A lone tryptophan closes the chain of the target, a helix-turn-helix protein, and offers its ring at one edge of the binding site. The rest of the site is made of strands, loops and helical surface, which a 65-residue minibinder meets with two helices and a strand.

Target sequence: MKLLIINAQSLGSTIRDVRIQKGLTQAELGLKVQMHQKDISIFENNAGNIKLSRLLSICAMLGLKIIIEDDAGTKAGEDMW

Starting binder: MSEEEERRRRFRRAAREALREFLEAMERGEHVTLEAYAERVRRKFERMERGEPVSLTVYLELPSS

The two are predicted to dock like this:
Amino acid sequence: MKLLIINAQSLGSTIRDVRIQKGLTQAELGLKVQMHQKDISIFENNAGNIKLSRLLSICAMLGLKIIIEDDAGTKAGEDMW
Amino acid sequence: MSEEEERRRRFRRAAREALREFLEAMERGEHVTLEAYAERVRRKFERMERGEPVSLTVYLELPSS
């Protein structure tokens, strides 16, 4: 399933939706990625200040891949993360 | 040796170079977003494609099944 990201707020809300879909609380996700629940909450409401390494850990825990695709269908990100 | 494979290599190189620069910017305390990263990749790839306009989509993928 392809989830479009437009800005930092869309990133945060998308992560929140997937976390809820997988049945995790913010505290449970935080424990798995070594972040406090408060930090997860801040990220989901405004992802603009999150370090890329933490974003990658969250995506890995949720089974998400960050994909960049051009208009010819060429993808990057599948084997970089 | 296909042109499609070489194009994939150039695109992946652009993405990797942008990622390195992005991580360095974060170490300097700069405000860095995924959207800015994608734009950096787009500009790098556009140059590799001899200035041909390139449009990129950034998304999250949740594997199906």
């Amino acid at each position: 399933m392809k989830l479009l990201i437009i800005n930092a707020q869309s990133l945060g809300s998308t992560i929140r939706d997937v976390r809820i879909q997988k049945g995790l609380t913010q505290a449970e996700l935080g424990l798995k990625v070594q972040m406090h629940q408060k930090d997860i909450s801040i990220f989901e409401n405004n992802a603009g200040n999150i370090k890329l390494s933490r974003l990658l850990s969250i995506c890995a825990m949720l089974g998400l891949k960050i994909i960049i695709e051009d208009d010819a269908g060429t993808k990057a990100g599948e084997d970089m993360w | 040796m296909s042109e499609e494979e070489e194009r994939r290599r150039r695109f992946r190189r652009a993405a990797r170079e942008a990622l390195r620069e992005f991580l360095e910017a974060m170490e300097r305390g700069e405000h860095v977003t995924l959207e800015a990263y994608a734009e950096r990749v787009r500009r790098k790839f556009e140059r590799m494609e001899r200035g041909e306009p390139v449009s990129l989509t950034v998304y999250l993928e949740l594997p199906s099944s």

The structures and binding effects described here, however plausible, are computed rather than measured.

## Candidate 1: F11→Y

The binder bearing F11→Y is predicted to stick to the target far worse than the running best, here the starting design. F11, on the binder's first helix, nestles among target I68, E69, T74, K75 and A76. With tyrosine, the binder cannot be placed reliably. The only addition is a hydroxyl, so I suspect this niche lacks either room or a hydrogen-bond partner for it.

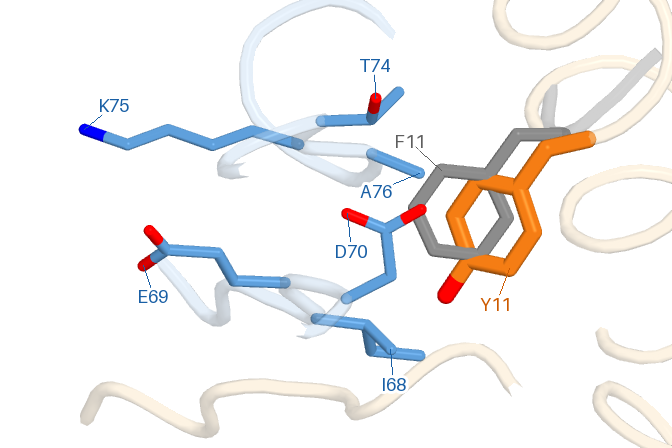
F11→Y laid onto the earlier design's pose, with the old side chain gray, the new one orange, and target I68, E69, D70, T74, K75 and A76 blue. These views use one predicted model apiece and draw its polar contacts as dashes; the discussion ignores those that don't recur across predictions.

## Candidate 2: F11→A

The F11→A variant's modelled binding falls far short of the running best. Again there is no trustworthy arrangement of the complex. A methyl presumably cannot fill the space the ring occupies between target I68 and the T74–A76 stretch. Both replacements point to a close fit around phenylalanine, which stays.

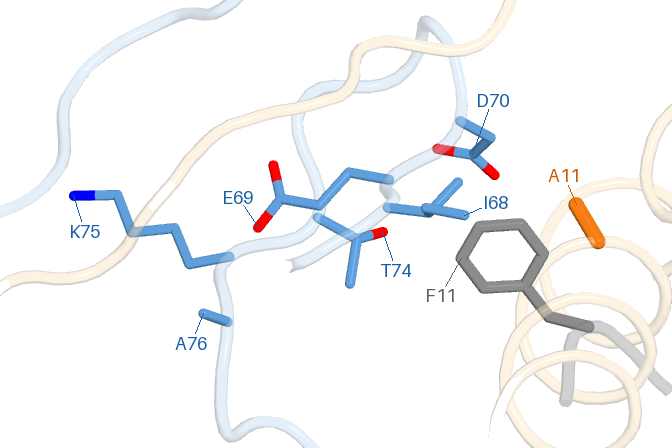
F11→A among target I68, E69, D70, T74, K75 and A76.

## Candidate 3: M26→E

Where M26→E is made, the binder's predicted affinity climbs. Methionine, late in the first helix, simply rests on target L52. Glutamate lies against target K51 and hydrogen-bonds to the backbone of L52 and S53, as well as to the S53 side chain. A target helix begins here, and its free backbone amides are natural partners for a carboxylate, which probably explains the gain. Contacts also shift elsewhere, with binder L23 reaching target S53 and binder Y37 reaching target L52. This becomes the running best.

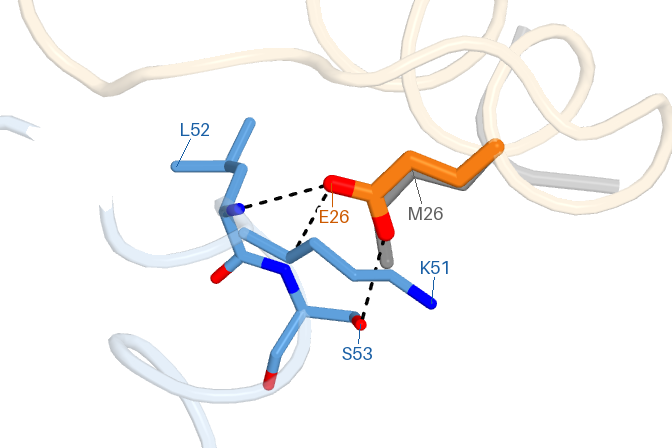
M26→E beside target K51, L52 and S53, with the old binder laid onto the new pose.

## Candidate 4: R7→Y

The binder is modified through R7→Y, and its computed affinity falls. R7, early in the first helix, forms a salt bridge with target D70 and a hydrogen bond with T74. Tyrosine leans on both and hydrogen-bonds to D70, but it is neutral. The charge pairing seems worth more than the added packing, and arginine is kept.

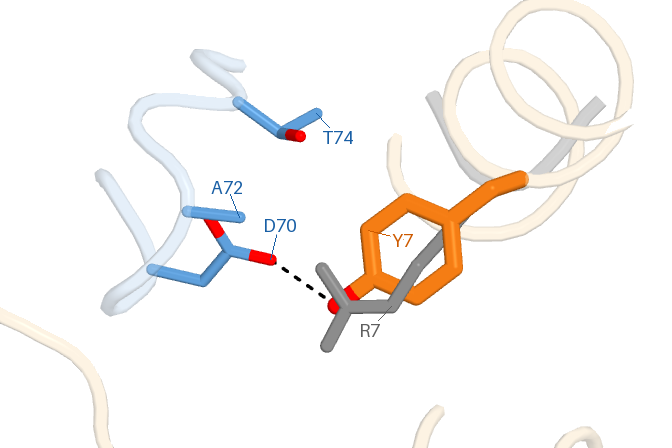
R7→Y near target D70, A72 and T74.

## Candidate 5: F22→A

F22→A leaves the design a stronger binder in prediction. This first-helix position only grazes target L52, with either side chain. Elsewhere, binder L19 picks up target M80 while binder V32 loses target L52, which hardly explains the result. Perhaps the bulky ring hinders the way the binder settles. A22 joins E26 in the running best.

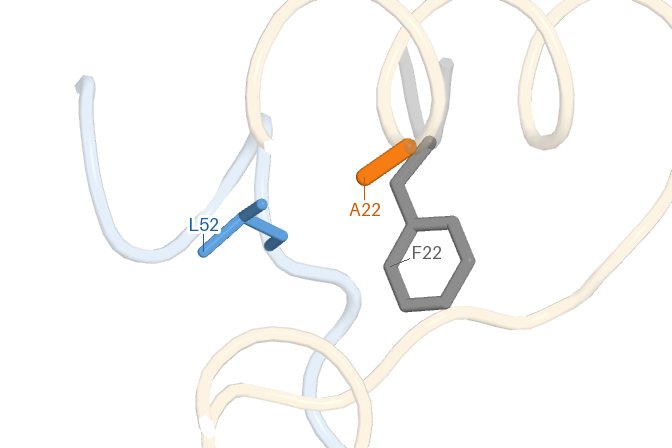
F22→A next to target L52.

## Candidate 6: S55→I

The binder bearing S55→I is expected to hold the target about as well as the running best. This loop residue, just ahead of the binder's strand, makes a main-chain hydrogen bond with target D71. Isoleucine keeps it and adds some packing against D71, to no clear net benefit, as one might expect when the backbone does the work. Serine stays.

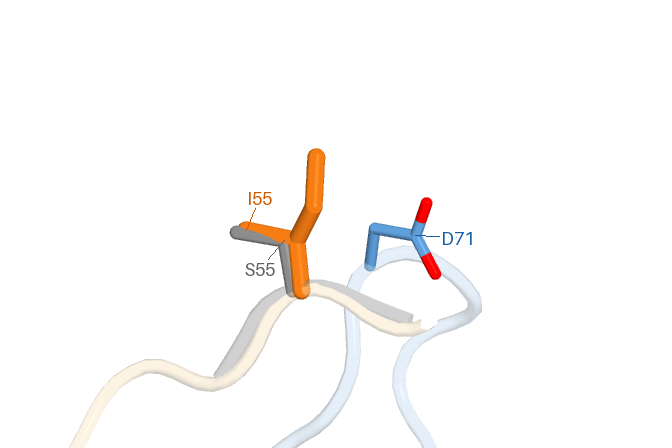
S55→I alongside target D71.

## Candidate 7: L23→W

The L23→W variant's predicted binding underperforms the running best. Leucine, on the first helix, touches target S53, and tryptophan reaches both S53 and L56. These contacts do not account for the drop, though so large a ring may be awkward to accommodate. The change is set aside.

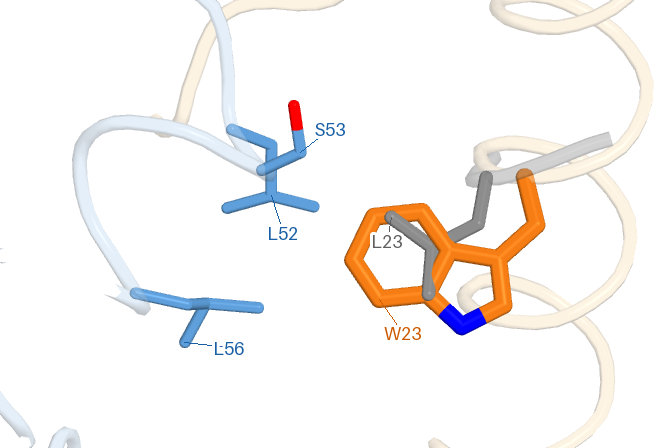
L23→W facing target L52, S53 and L56.

## Candidate 8: Y59→P

Where Y59→P is made, modelled affinity drops steeply. Y59, in the binder's strand, pairs backbone to backbone with target I67, hydrogen-bonds to E69, and lies across K2, L4, I67 and E69. Proline keeps no lasting contact, and even binder F11 loses target T74 and K75. Proline lacks an amide hydrogen and fits poorly within a strand, so it probably breaks the pairing as well as removing the ring. This candidate cannot separate the two effects. Y59 is retained.

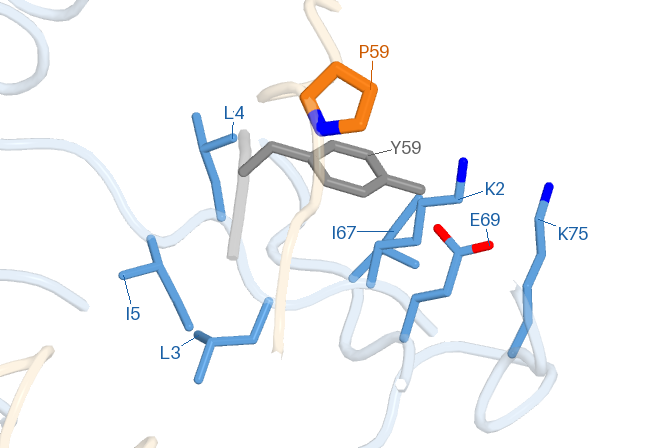
Y59→P with target K2, L3, L4, I5, I67, E69 and K75.

## Candidate 9: A22→S

With the binder modified by A22→S, its predicted affinity holds steady. Serine, like alanine, just brushes target L52. Since phenylalanine fares worse than alanine here, smallness seems to matter more than polarity. The running best keeps A22.

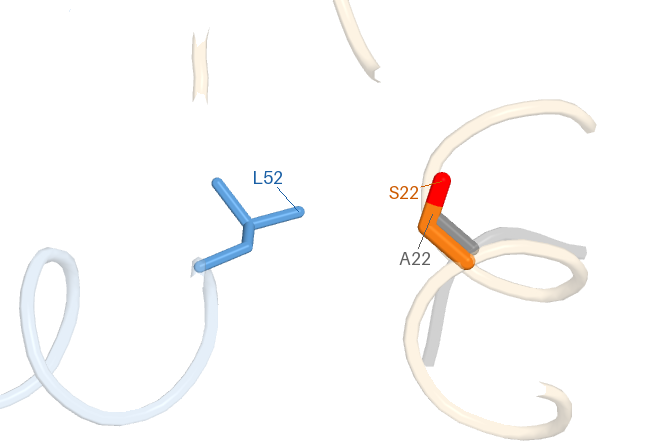
A22→S next to target L52.

## Candidate 10: L19→F

L19→F leaves a binder computed to be about equally good. From the first helix, leucine meets target M80 and the terminal tryptophan, W81. Phenylalanine keeps W81 and trades M80 for L52 and L56. Its neighbours adjust too, with binder R12 taking over from A15 against target M80. This hydrophobic patch apparently accepts more than one packing arrangement. L19 stays.

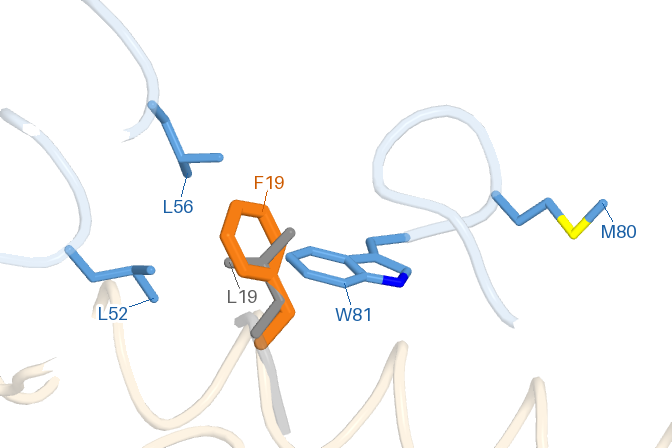
L19→F amid target L52, L56, M80 and W81.

## Candidate 11: L62→P

The binder bearing L62→P is predicted to stick better than the running best. Binder L62, in the loop after the strand, touches target M1 and L64 and shares a backbone hydrogen bond with M1. Proline gives these up and only skims target G63 and L64, so the local contacts do not explain the gain. Farther off, binder L34 and E35 now meet target I6, and binder E26 settles against target S53. Stiffening the strand's exit may favor a better overall seating. P62 is carried forward with A22 and E26.

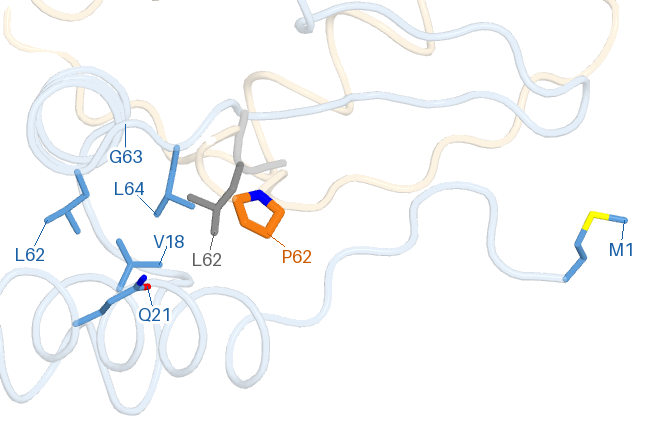
Binder L62→P with target M1, V18, Q21, L62, G63 and L64.

## Candidate 12: E61→M

The E61→M variant's computed binding trails the running best. E61, in the binder's strand, pairs with the backbone of target K65 and rests on I67, close to the like charge of E78. Methionine removes that apparent repulsion, keeps the pairing and touches all three. That looks attractive locally, so the cost may lie elsewhere: binder L34 loses target I6, and binder R42 and S55 lose target L3. Glutamate remains.

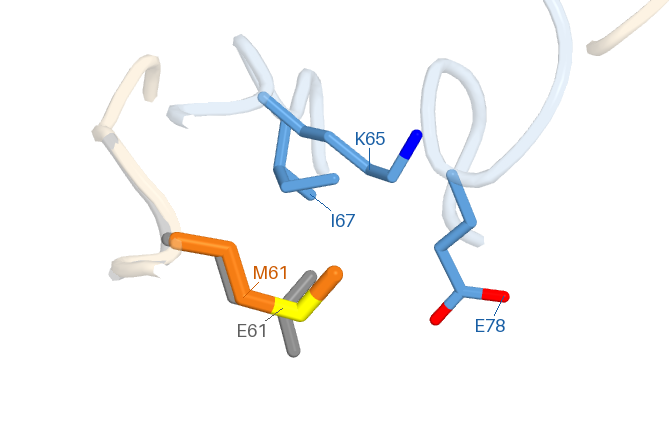
E61→M beside target K65, I67 and E78.

## Candidate 13: V58→M

Where V58→M is made, expected affinity slips. Valine, mid-strand, bonds to the backbone of target I5 and fits against I6 and I68. Methionine preserves the bond and the I68 contact but lies on I5 instead of I6, and binder L34 and E35 also come away from target I6. A short, β-branched side chain probably suits this strand better than a long, flexible one. V58 is kept.

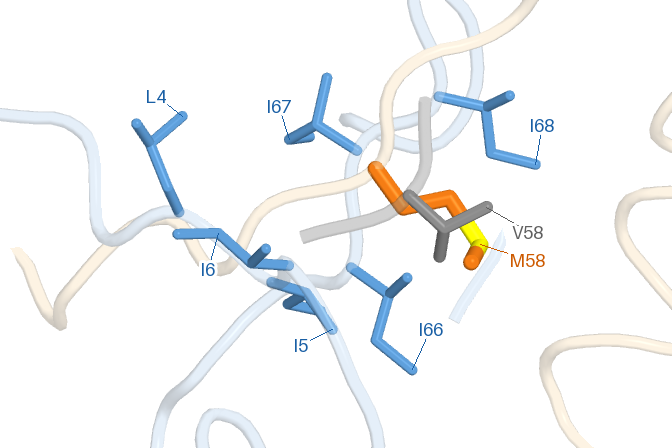
V58→M with target L4, I5, I6, I66, I67 and I68.

## Candidate 14: R12→I

The binder is altered through R12→I, and its modelled affinity is essentially unchanged. R12, on the first helix, touches target A76 and forms a salt bridge with D79. Isoleucine merely rests against D79, but binder R8 now supplies a bridge to it, which plausibly offsets the loss. The running best retains R12.

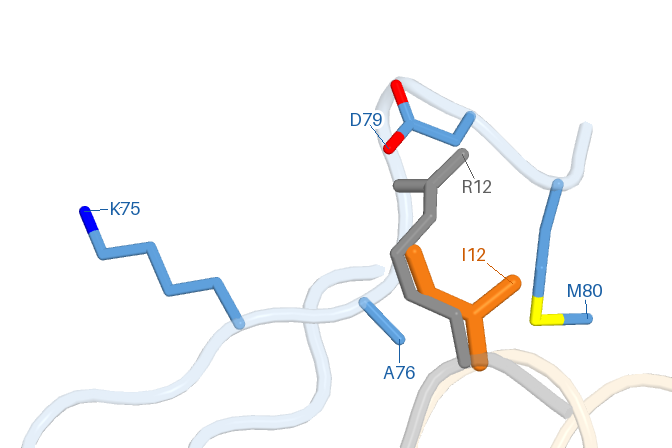
R12→I near target K75, A76, D79 and M80.

## Candidate 15: Y37→H

Y37→H leaves a binder predicted to be weaker. From the second helix, tyrosine spans target L52, I68 and W81, three hydrophobic residues far apart in sequence. Histidine reaches only L52. Its smaller, more polar ring seems unable to tie that cluster together, and tyrosine stays.

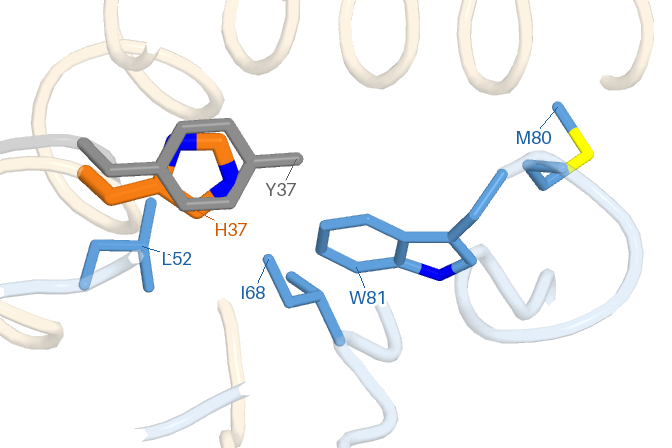
Y37→H among target L52, I68, M80 and W81.

## Candidate 16: V41→T

The binder bearing V41→T is computed to hold the target less well than the running best. Either residue, on the second helix, makes only glancing contact with target I68, so direct contact says little. Elsewhere, binder R42, S55 and L56 lose their hold on target L3. Threonine has nearly valine's shape, which suggests that its hydroxyl is unwelcome in a nonpolar spot. The change is not kept.

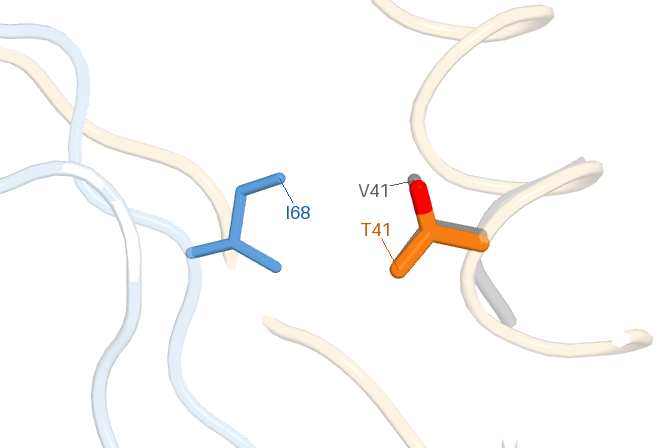
V41→T close to target I68.

## The overall best

The best design carries F22→A + M26→E + L62→P and is predicted to bind far better than the start.

Final sequence: MSEEEERRRRFRRAAREALREALEAEERGEHVTLEAYAERVRRKFERMERGEPVSLTVYLEPPSS

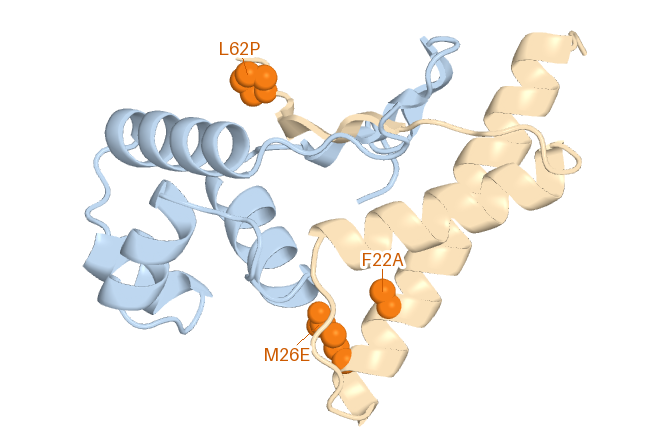
The whole final complex, with the target pale blue, the binder pale orange, and the side chains that differ from the start as orange spheres.

## What this target wants

The predictions favor a binder strand that pairs with the target's backbone along both L3–I5 and K65–E69. On that strand they prefer compact valine at 58, tyrosine at 59 and glutamate over methionine at 61, while binder L60, never varied, sits among the target's aliphatic side chains. From the binder's helices they want two aromatics against target I68: phenylalanine at 11, and a tyrosine at 37 that also reaches target L52 and W81. The favored polar anchors are a carboxylate at binder 26, capping the target helix at L52 and S53, and a positive charge at binder 7, facing target D70.

Around these, the modelled binder does best with a small residue at 22, nonpolar valine at 41 and proline in the loop at 62, while positions 12, 19 and 55 tolerate the replacements tried. The predictions argue most strongly against removing or hydroxylating the ring at binder 11 and against proline in the strand at 59. They also discourage histidine at 37 and extra bulk at 22, 23 or 58, even where the larger side chain touches more of the target.